Notebook: an antibody Fv against a response regulatory domain from Jannaschia

The target was a response regulatory domain-containing protein from the bacterium Jannaschia; the sequence below may be one domain of it. Such domains typically receive a phosphoryl group from a partner histidine kinase. The binder was an antibody Fv, made of a heavy-chain variable domain (VH) and a light-chain variable domain (VL). The structures and the verdicts on binding were all computed; nothing here was measured.

The site posed a mixed chemical problem. Greasy and aromatic side chains lay on its helices, but acidic, basic and amide groups sat among them. A binder had to bury the first kind without leaving the second unpaired.

Target sequence: MIKTSAHAATAPLSDRIARDDRPVVLTVGFTLQRGREATAAWDDFRAEVAQSQAQAVAKMFVLRPAVVLIDLGLTDGSPLAVADFVSFRHPKARVIFVSDTAMFSDGSLFQHCANVHAHVARGMAEPDMVALIAHHAKAELQRR

Starting binder, the first baseline: VH: EVKLHQSGAELVNPGASVKISCKAPGYNLIYGIIEWVKQRPGHGLEWIGEIFPSDGLTNYNEKFKDKATFTADTSSNTAYMQLSSLTSDDSAVYYCAKKGFSYWGQGTTVTVSS VL: DIELTQSPSSMYASLGERVTITCKASQDIDEYLNWFQQKPGKSPKTLIYHADNLKDGVPSRFSGSGSGQDYSLIISSLEFEDMGIYYCLQFYEQTATFGGGTKLELK

Here is the predicted structure of the unmutated complex.
Amino acid sequence: MIKTSAHAATAPLSDRIARDDRPVVLTVGFTLQRGREATAAWDDFRAEVAQSQAQAVAKMFVLRPAVVLIDLGLTDGSPLAVADFVSFRHPKARVIFVSDTAMFSDGSLFQHCANVHAHVARGMAEPDMVALIAHHAKAELQRR
Amino acid sequence: EVKLHQSGAELVNPGASVKISCKAPGYNLIYGIIEWVKQRPGHGLEWIGEIFPSDGLTNYNEKFKDKATFTADTSSNTAYMQLSSLTSDDSAVYYCAKKGFSYWGQGTTVTVSS
Amino acid sequence: DIELTQSPSSMYASLGERVTITCKASQDIDEYLNWFQQKPGKSPKTLIYHADNLKDGVPSRFSGSGSGQDYSLIISSLEFEDMGIYYCLQFYEQTATFGGGTKLELK
């Protein structure tokens, strides 16, 4: 199937009200949770989710994400293969790895992923995580 | 510079099959995507397809979907392309490359005898 | 099926000349296009990725431009080592295609 980003003329009315100009943030292997402490930074981007490598790859033919957050604990595929695909498909996108710990057991991680901008702990407070995401989404948009 | 090492040249009979290997020493194949490319004299470069060794996903050029089969063995860190039902049109140099085309193999010459 | 038409198919140029090679797609490919150089007996080498991004280690005299259906590879001042065959590749969909190539020879 040929995929394009030229859908504005066929979009439902609700999508035309939604912010088409907000940068897309794709999470792979987890979903951002909007909690009681949610800040206005949530308004700076649109969140999308993929639960697997295959789903992430398929979505990235349709989406142009500004930021891709990848759970290093991803079990359906490889988080590094996803990051590698981002570097080809969306070279200006910013990759953030998420894990339970700050330690890497595989020394090849950074050799493989030149587009990695951050590595964060899953336990980071939601307001801090969202602020970081909004920062990188804004920085990517400025470089366009 | 070549960081992928391909198997050696093949001289094969029409109708036979050949399996070309592509090793990635010093780089874990599960973290990449392997592309396959054909070059016949006078015909330039042709994209055959790709494989994601991590989950086995493949994308084939429709022209080659009944000719080429991609596999990968992550335990041996090797990708493979099998070409089947060989004809003289399959005589070419075949390359593997890491997606982004940052690293190319040295090429494998396949000659199908007439 | 997305076709790429490269122009010219071959050309002669002098050292120091500005060289432009074009690649026209049969449809809008939204800058999903790479440029490669291949010298005789060698594997191809990436010069430009995603229309206009210079690959690390490639001389700054190379640049890429374009959008939609029309793309160009530019060599600002031709050097002797730039002789060879140049290819574009589109990867807009899950599949990719190469252009027919442009042979660049010293005049």
């Amino acid at each position: 199937m040929i995929k394009t980003s030229a859908h504005a003329a066929t979009a439902p009315l609700s999508d035309r009200i939604a912010r088409d100009d907000r940068p897309v943030v794709l999470t792979v292997g987890f979903t951002l949770q909007r909690g009681r402490e949610a800040t206005a930074a949530w308004d700076d981007f649109r969140a999308e989710v993929a639960q697997s490598q295959a789903q992430a790859v398929a979505k990235m033919f349709v989406l142009r994400p500004a930021v891709v957050l990848i759970d290093l604990g991803l079990t359906d595929g490889s988080p590094l293969a996803v990051a590698d695909f981002v570097s080809f498909r969306h070279p200006k996108a910013r990759v953030i790895f998420v894990s339970d710990t700050a330690m890497f057991s595989d020394g090849s991680l950074f050799q493989h992923c030149a587009n990695v901008h951050a590595h964060v702990a899953r336990g980071m407070a939601e307001p801090d995580m969202v602020a970081l995401i909004a920062h990188h989404a804004k920085a990517e948009l400025q470089r366009r | 510079e070549v960081k992928l090492h391909q198997s050696g040249a093949e001289l094969v009979n029409p109708g036979a099959s050949v399996k070309i290997s592509c090793k990635a020493p010093g780089y874990n194949l599960i973290y990449g995507i392997i592309e396959w490319v054909k070059q016949r004299p006078g015909h330039g470069l042709e994209w055959i397809g790709e494989i994601f060794p991590s989950d086995g996903l493949t994308n084939y050029n429709e022209k080659f979907k009944d000719k080429a089969t991609f596999t990968a063995d992550t335990s041996s860190n090797t990708a493979y392309m099998q070409l089947s039902s060989l004809t003289s049109d399959d005589s070419a140099v075949y390359y593997c490359a890491k997606k982004g085309f940052s690293y190319w193999g040295q090429g494998t010459t396949v000659t199908v005898s007439s | 099926d997305i076709e790429l038409t490269q122009s010219p198919s071959s050309m002669y140029a002098s050292l120091g000349e500005r060289v432009t090679i074009t690649c026209k797609a049969s449809q809008d490919i939204d800058e999903y296009l790479n440029w490669f150089q291949q010298k005789p007996g060698k594997s191809p080498k990436t010069l430009i990725y995603h229309a206009d991004n210079l690959k690390d280690g490639v001389p700054s005299r190379f640049s890429g431009s374009g959008s939609g259906q029309d793309y160009s590879l530019i060599i600002s001042s031709l050097e002797f080592e730039d002789m060879g065959i140049y290819y574009c590749l589109q990867f807009y969909e899950q599949t990719a295609t190469f252009g027919g190539g442009t042979k660049l020879e010293l005049k």

Residues are numbered sequentially along each chain as shown, not by an antibody scheme. In the starting model, VH Phe52 packed on target Val57 and Phe85, and VH Ile33 also met Phe85. VH Ser54 and Asp55 hydrogen-bonded to target Gln53, while VH Lys98 paired with target Asp84. On the VL side, Asp30 formed a salt bridge with target Arg64, and Phe91 and Tyr92 made backbone hydrogen bonds to target Arg89.

1. Trial 1 combined two substitutions: alanine in place of VH Gly32, in CDR-H1, and asparagine in place of VL Tyr92, in CDR-L3. In this variant, recognition of the target was predicted to be poorer, and the baseline stayed. Residue 32 only grazed target Asp84 before and after. Asn92 kept the backbone hydrogen bond to target Arg89, but VH Tyr27 lost its packing on target His112. Loss of the tyrosine ring at 92 may have contributed, though the two changes were not separated.

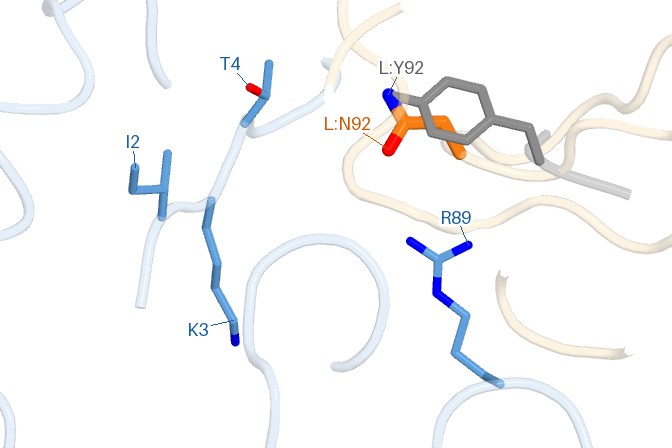
Close-up of asparagine in place of VL Tyr92, with the old side chain gray, the new one orange and target residues Ile2, Lys3, Thr4 and Arg89 blue. Each close-up shows one of several predicted models, with close polar atoms joined by dashes; a bond that most other predictions lack is treated as absent in the text.

2. Trial 2 placed valine at VH Gly32 and aspartate at VH Gly100, in CDR-H3. With both applied, binding to the target was presumably much reduced, and the baseline was kept. The glycines had made only light contact, Gly32 with target Asp84 and Gly100 with target Phe88. Neither new residue could be placed against the target with confidence. Both substitutions added bulk where glycine has no side chain, so crowding is a possible reason; the blame cannot be divided.

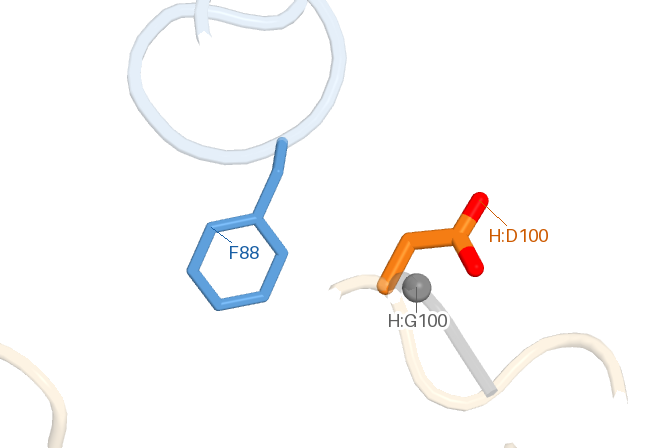
Close-up of aspartate in place of VH Gly100, with target Phe88.

3. Trial 3 put tryptophan in place of VH Ile30, in CDR-H1, and again asparagine in place of VL Tyr92. Under this pair, predicted binding to the target was worse, so neither was carried forward. Ile30 had lightly touched target Ser78 and Ala81; Trp30 packed more firmly on Ser78. Asn92 again held the backbone hydrogen bond to target Arg89, and VH Tyr27 again lost target His112. The larger aromatic surface at 30 evidently did not compensate, but which substitution did the harm remained open.

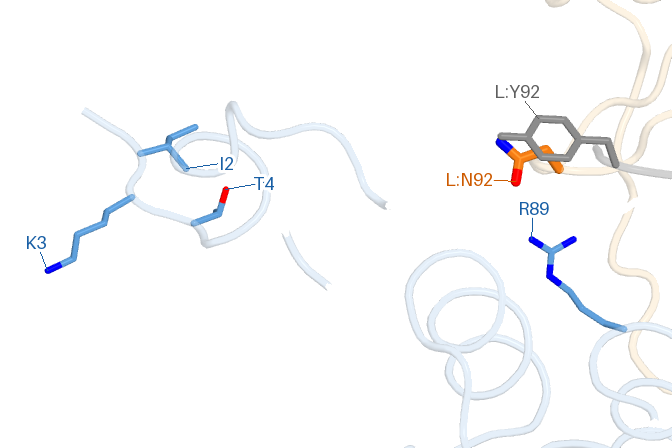
Close-up of asparagine in place of VL Tyr92 in the variant that also carried VH Trp30, with target Ile2, Lys3, Thr4 and Arg89.

4. Trial 4 was a single substitution, glycine in place of VH Ser54, in CDR-H2. Following it, the complex with the target was computed to be far less stable, and serine was retained. Ser54 had hydrogen-bonded to target Gln53. Glycine has no side chain with which to replace that bond, and the model no longer gave residue 54 a dependable position. Loss of this small polar group is the likely reason.

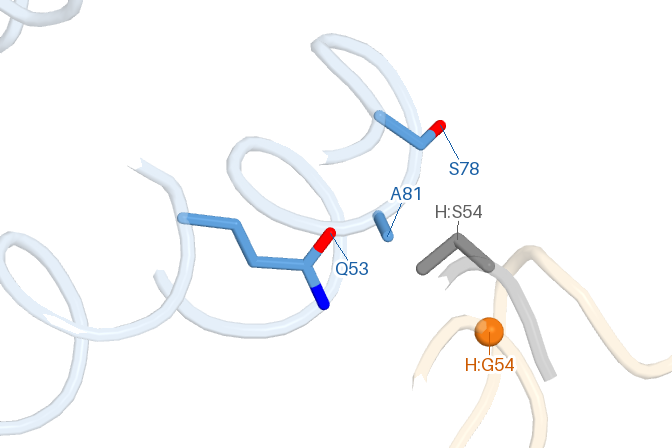
Close-up of glycine in place of VH Ser54, with target Gln53, Ser78 and Ala81.

5. Trial 5 joined leucine in place of VH Lys99, in CDR-H3, with serine in place of VL Glu93, in CDR-L3. Affinity of the binder for the target, with the baseline as reference, was predicted to increase, and both substitutions entered the new baseline. Lys99 had packed on target Phe88; Leu99 only brushed target Asp84 and His112. Ser93 gained a backbone hydrogen bond to target Arg89. The binder also shifted: VH Ile30 and Ile33 gained backbone hydrogen bonds to target Ser78 and Asp84, while VH Lys98 lost its salt bridge with Asp84. The gain may reflect this resettling, and belongs to the pair.

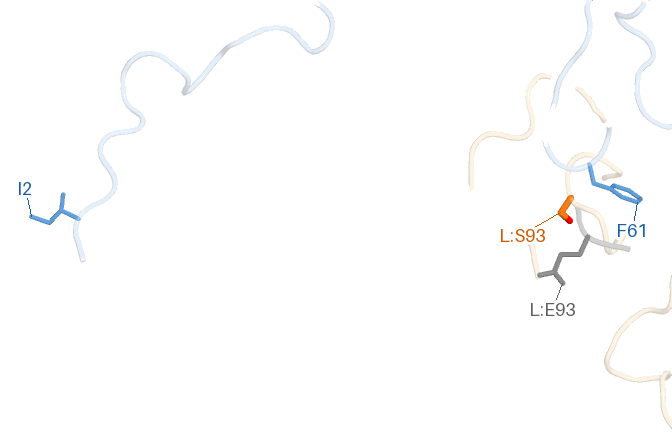
Close-up of serine in place of VL Glu93, with target Ile2 and Phe61.

6. Trial 6 shortened two side chains, with alanine in place of VH Leu57, in CDR-H2, and serine in place of VL His50, in CDR-L2. In this variant, recognition of the target was predicted to be about the same, and the baseline was left unchanged. Ala57 lost the packing on target Val57, and Ser50 kept target Lys92 but gave up Pro91. Elsewhere, VH Lys98 regained its salt bridge with target Asp84 and VH Leu99 packed on target Phe88, while VH Phe101 left Phe88. These gains and losses plausibly offset one another.

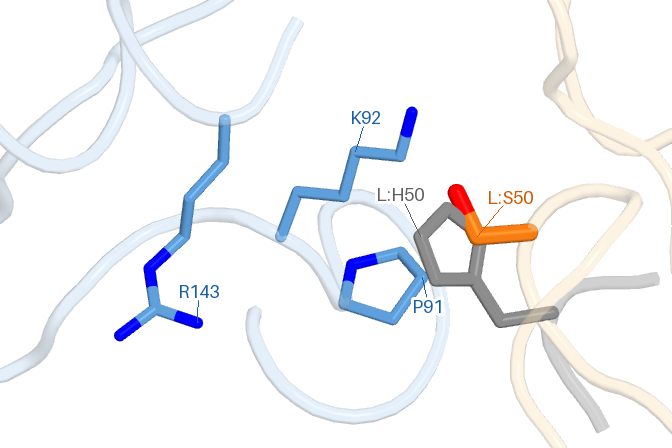
Close-up of serine in place of VL His50, with target Pro91, Lys92 and Arg143.

7. Trial 7 replaced two acids, with leucine in place of VH Asp55, in CDR-H2, and tyrosine in place of VL Asp30, in CDR-L1. With both applied, binding to the target was presumably far weaker, and the aspartates stayed. Asp55 had hydrogen-bonded to and packed on target Gln53; Asp30, in the shifted baseline, had a salt bridge and a backbone hydrogen bond to target Lys92. Neither replacement was confidently placed. Both lack the carboxylate, a probable reason for the loss, though their shares are unknown.

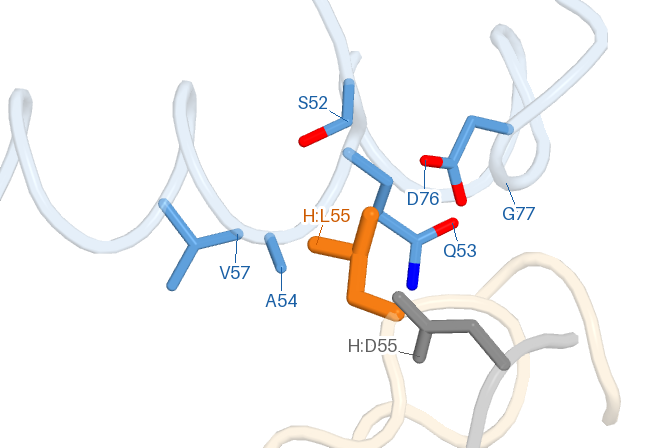
Close-up of leucine in place of VH Asp55, laid onto the earlier design's pose, with target Ser52, Gln53, Ala54, Val57, Asp76 and Gly77.

8. Trial 8 was tryptophan in place of VL Tyr32, in CDR-L1. Under this substitution, predicted binding to the target was far worse, and tyrosine was kept. Tyr32 had packed on target Pro91 and Lys92; Trp32 lay instead against target Arg64, Arg89 and His90. VH Lys98 and Leu99 even gained contacts with target Asp84 and Phe88, so the contacts do not account for so large a loss. The greater bulk of tryptophan may have been poorly accommodated.

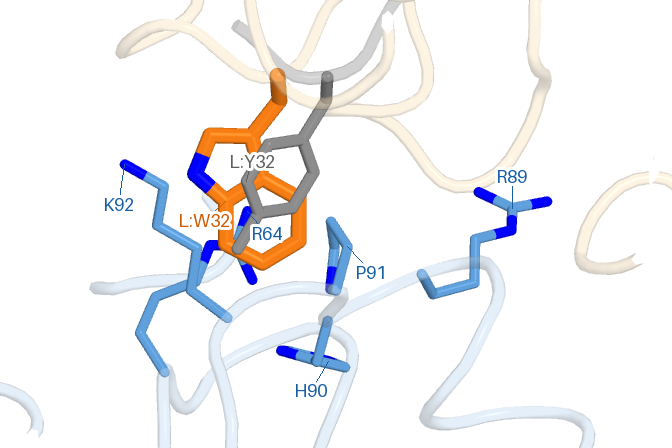
Close-up of tryptophan in place of VL Tyr32, with target Arg64, Arg89, His90, Pro91 and Lys92.

9. Trial 9 was valine in place of VH Tyr31, in CDR-H1. Following it, the complex with the target was predicted to be less stable, and the baseline stood. Val31 still packed on target Leu80 and added His112, but VH Ile33 lost its packing on target Asp84. Valine is smaller and has no aromatic ring, which may explain why keeping the Leu80 contact was not enough.

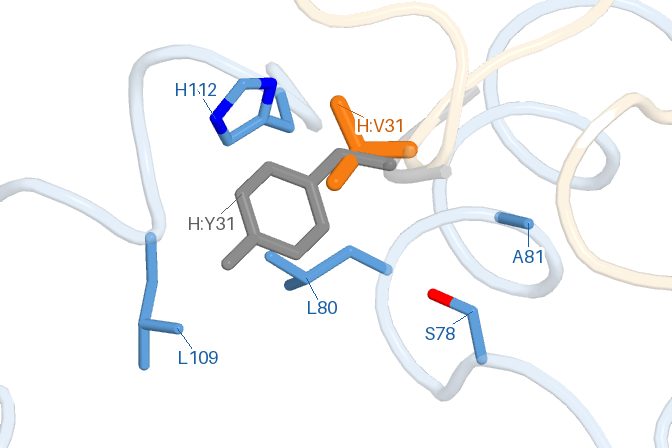
Close-up of valine in place of VH Tyr31, with target Ser78, Leu80, Ala81, Leu109 and His112.

10. Trial 10 changed neighbors in CDR-H3, with asparagine in place of VH Leu99 and methionine in place of VH Gly100. Affinity of the binder for the target was predicted to decrease sharply against the baseline, and neither was kept. Asn99 packed on target Phe88, and Met100 on Phe88 and Arg89. VL Tyr32 and His50 gained hydrogen bonds to the target as the binder shifted, but VH Ile30 and Ile33 lost theirs to target Ser78 and Asp84. That displacement may have outweighed the new contacts; the two substitutions were not isolated.

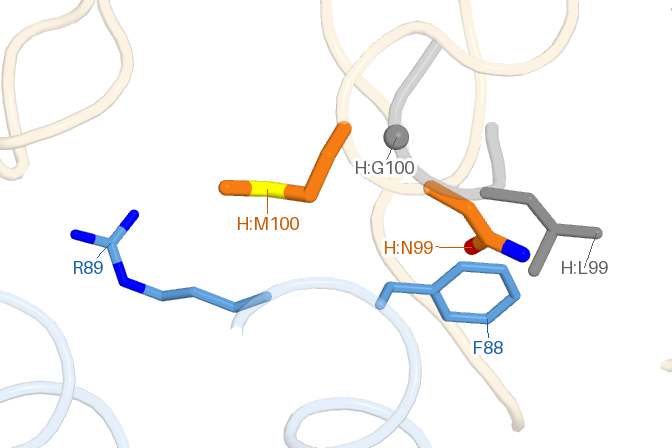
Close-up of asparagine in place of VH Leu99 and methionine in place of VH Gly100, with the old binder laid onto the new pose and target Phe88 and Arg89 shown.

11. Trial 11 was methionine in place of VL Ala96, in CDR-L3. In this variant, recognition of the target was predicted to be better, and Met96 joined the baseline. Alanine had only skimmed target Arg89, whereas methionine packed on both Arg89 and Phe88. Its longer nonpolar side chain probably covered surface that alanine could not reach. As the only change, it can take the credit.

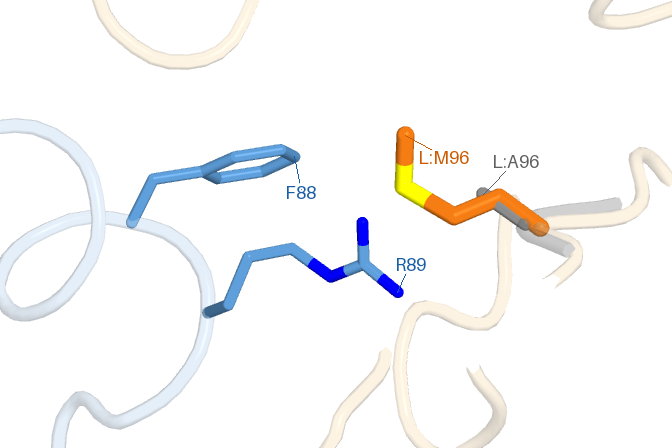
Close-up of methionine in place of VL Ala96, with target Phe88 and Arg89.

12. Trial 12 made two substitutions in CDR-H2, tyrosine in place of VH Phe52 and serine in place of VH Asp55. With both applied, binding to the target was presumably reduced, and the baseline was retained. Tyr52 kept the packing on target Val57 and Phe85. Ser55 merely grazed target Gln53, losing the hydrogen bond, and VH Ile30 and Ile33 lost their backbone bonds to target Ser78 and Asp84. Serine's shorter, uncharged side chain is a plausible cause, but an effect of Tyr52 was not excluded.

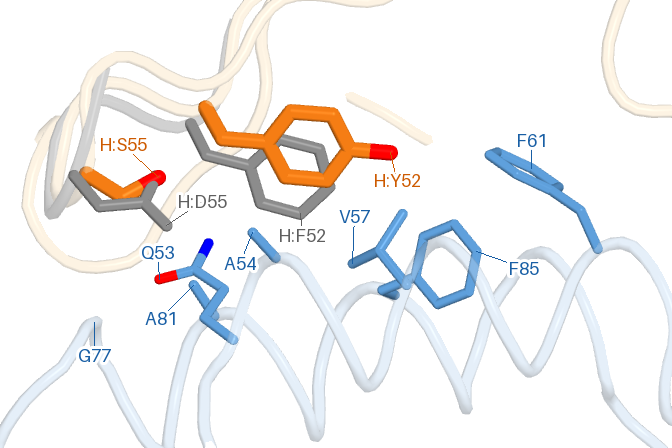
Close-up of tyrosine in place of VH Phe52 and serine in place of VH Asp55, with target Gln53, Ala54, Val57, Phe61, Gly77, Ala81 and Phe85.

13. Trial 13 combined lysine in place of VH Ile30, in CDR-H1, with aspartate in place of VH Ser102, in CDR-H3. Under this pair, predicted binding to the target was better, and both entered the baseline. Lys30 lost the backbone hydrogen bond to target Ser78, and residue 102 had no steady target contact before or after. VH Ile33 gained packing on target Ala81, and VH Asp55 on Gly77, though Asp55 also came near the like-charged target Asp76. The contacts do not clearly explain the improvement, nor show which substitution mattered.

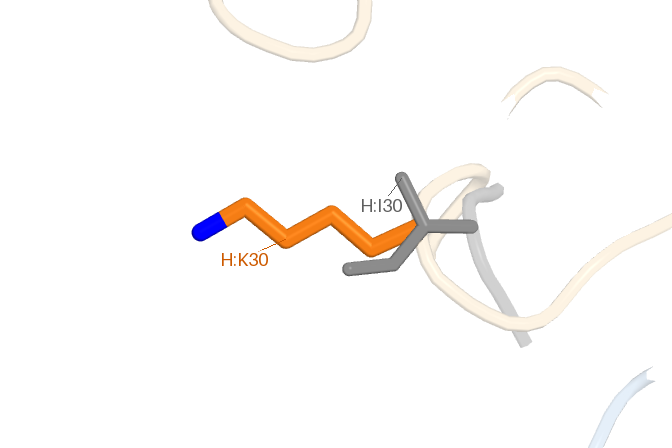
Close-up of lysine in place of VH Ile30, where no target residue is close enough to be drawn.

14. Trial 14 placed tryptophan at VH Leu99 and alanine at VL Asp30. Following these substitutions, the complex with the target was predicted to be less stable, and the baseline was not changed. Trp99 packed on target Asp84, Phe85, Phe88 and Arg89 and hydrogen-bonded to the backbone of Phe85, more than Leu99 had managed. Ala30, however, lost the salt bridge with target Lys92, and in the shifted pose VH Glu50 lost its own with target Arg89. Those lost charge pairs may have cost more than the tryptophan gained.

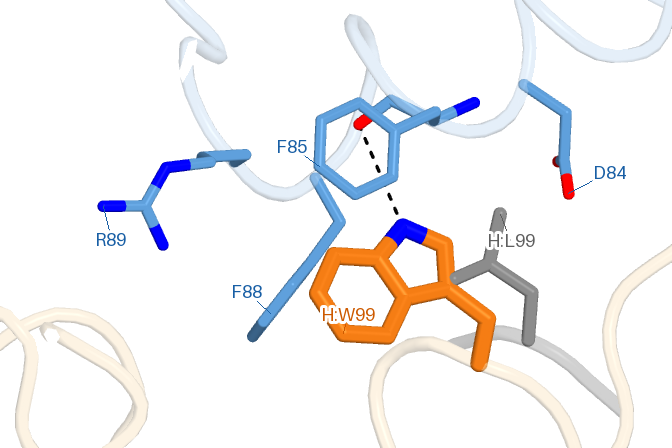
Close-up of tryptophan in place of VH Leu99, with target Asp84, Phe85, Phe88 and Arg89.

The best design overall was therefore the baseline set in trial 13, carrying VH Lys30, Leu99 and Asp102 with VL Ser93 and Met96. It was predicted to bind far better than the start.

Final binder: VH: EVKLHQSGAELVNPGASVKISCKAPGYNLKYGIIEWVKQRPGHGLEWIGEIFPSDGLTNYNEKFKDKATFTADTSSNTAYMQLSSLTSDDSAVYYCAKLGFDYWGQGTTVTVSS VL: DIELTQSPSSMYASLGERVTITCKASQDIDEYLNWFQQKPGKSPKTLIYHADNLKDGVPSRFSGSGSGQDYSLIISSLEFEDMGIYYCLQFYSQTMTFGGGTKLELK

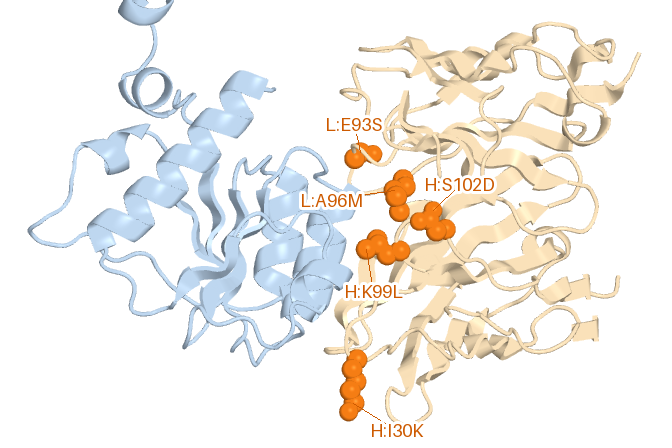
The whole final complex, with the target pale blue, the binder pale orange and the side chains that differ from the start shown as orange spheres.

What the predictions favored was a greasy core ringed by specific polar partners. In the final model, VH Ile33, Phe52, Leu99 and Phe101 and VL Met96 covered target Val57, Ala81, Phe85 and Phe88. Nonpolar side chains suited these positions; Met96 had the clearest support. At VH 99, leucine came with a gain, while asparagine and tryptophan came with losses, always in company.

Around that core, VH Ser54 needed its small hydrogen-bonding side chain for target Gln53. An acid was favored at VH 55, facing Gln53, and at VL 30, facing target Lys92, although every test of either included another change. VH Glu50, paired with target Arg89, was never varied but looks worth keeping.

The predictions favored tyrosine at VH 31 over valine and at VL 32 over tryptophan. Tyrosine at VL 92 was also the safer choice, with less certainty. Side chains added at VH Gly32 or Gly100 are best avoided, again provisionally. VH Leu57 and VL His50 tolerated trimming together. More contacts alone did not ensure a better prediction: bulk that shifted the binder or cost it a charge pair often accompanied a loss.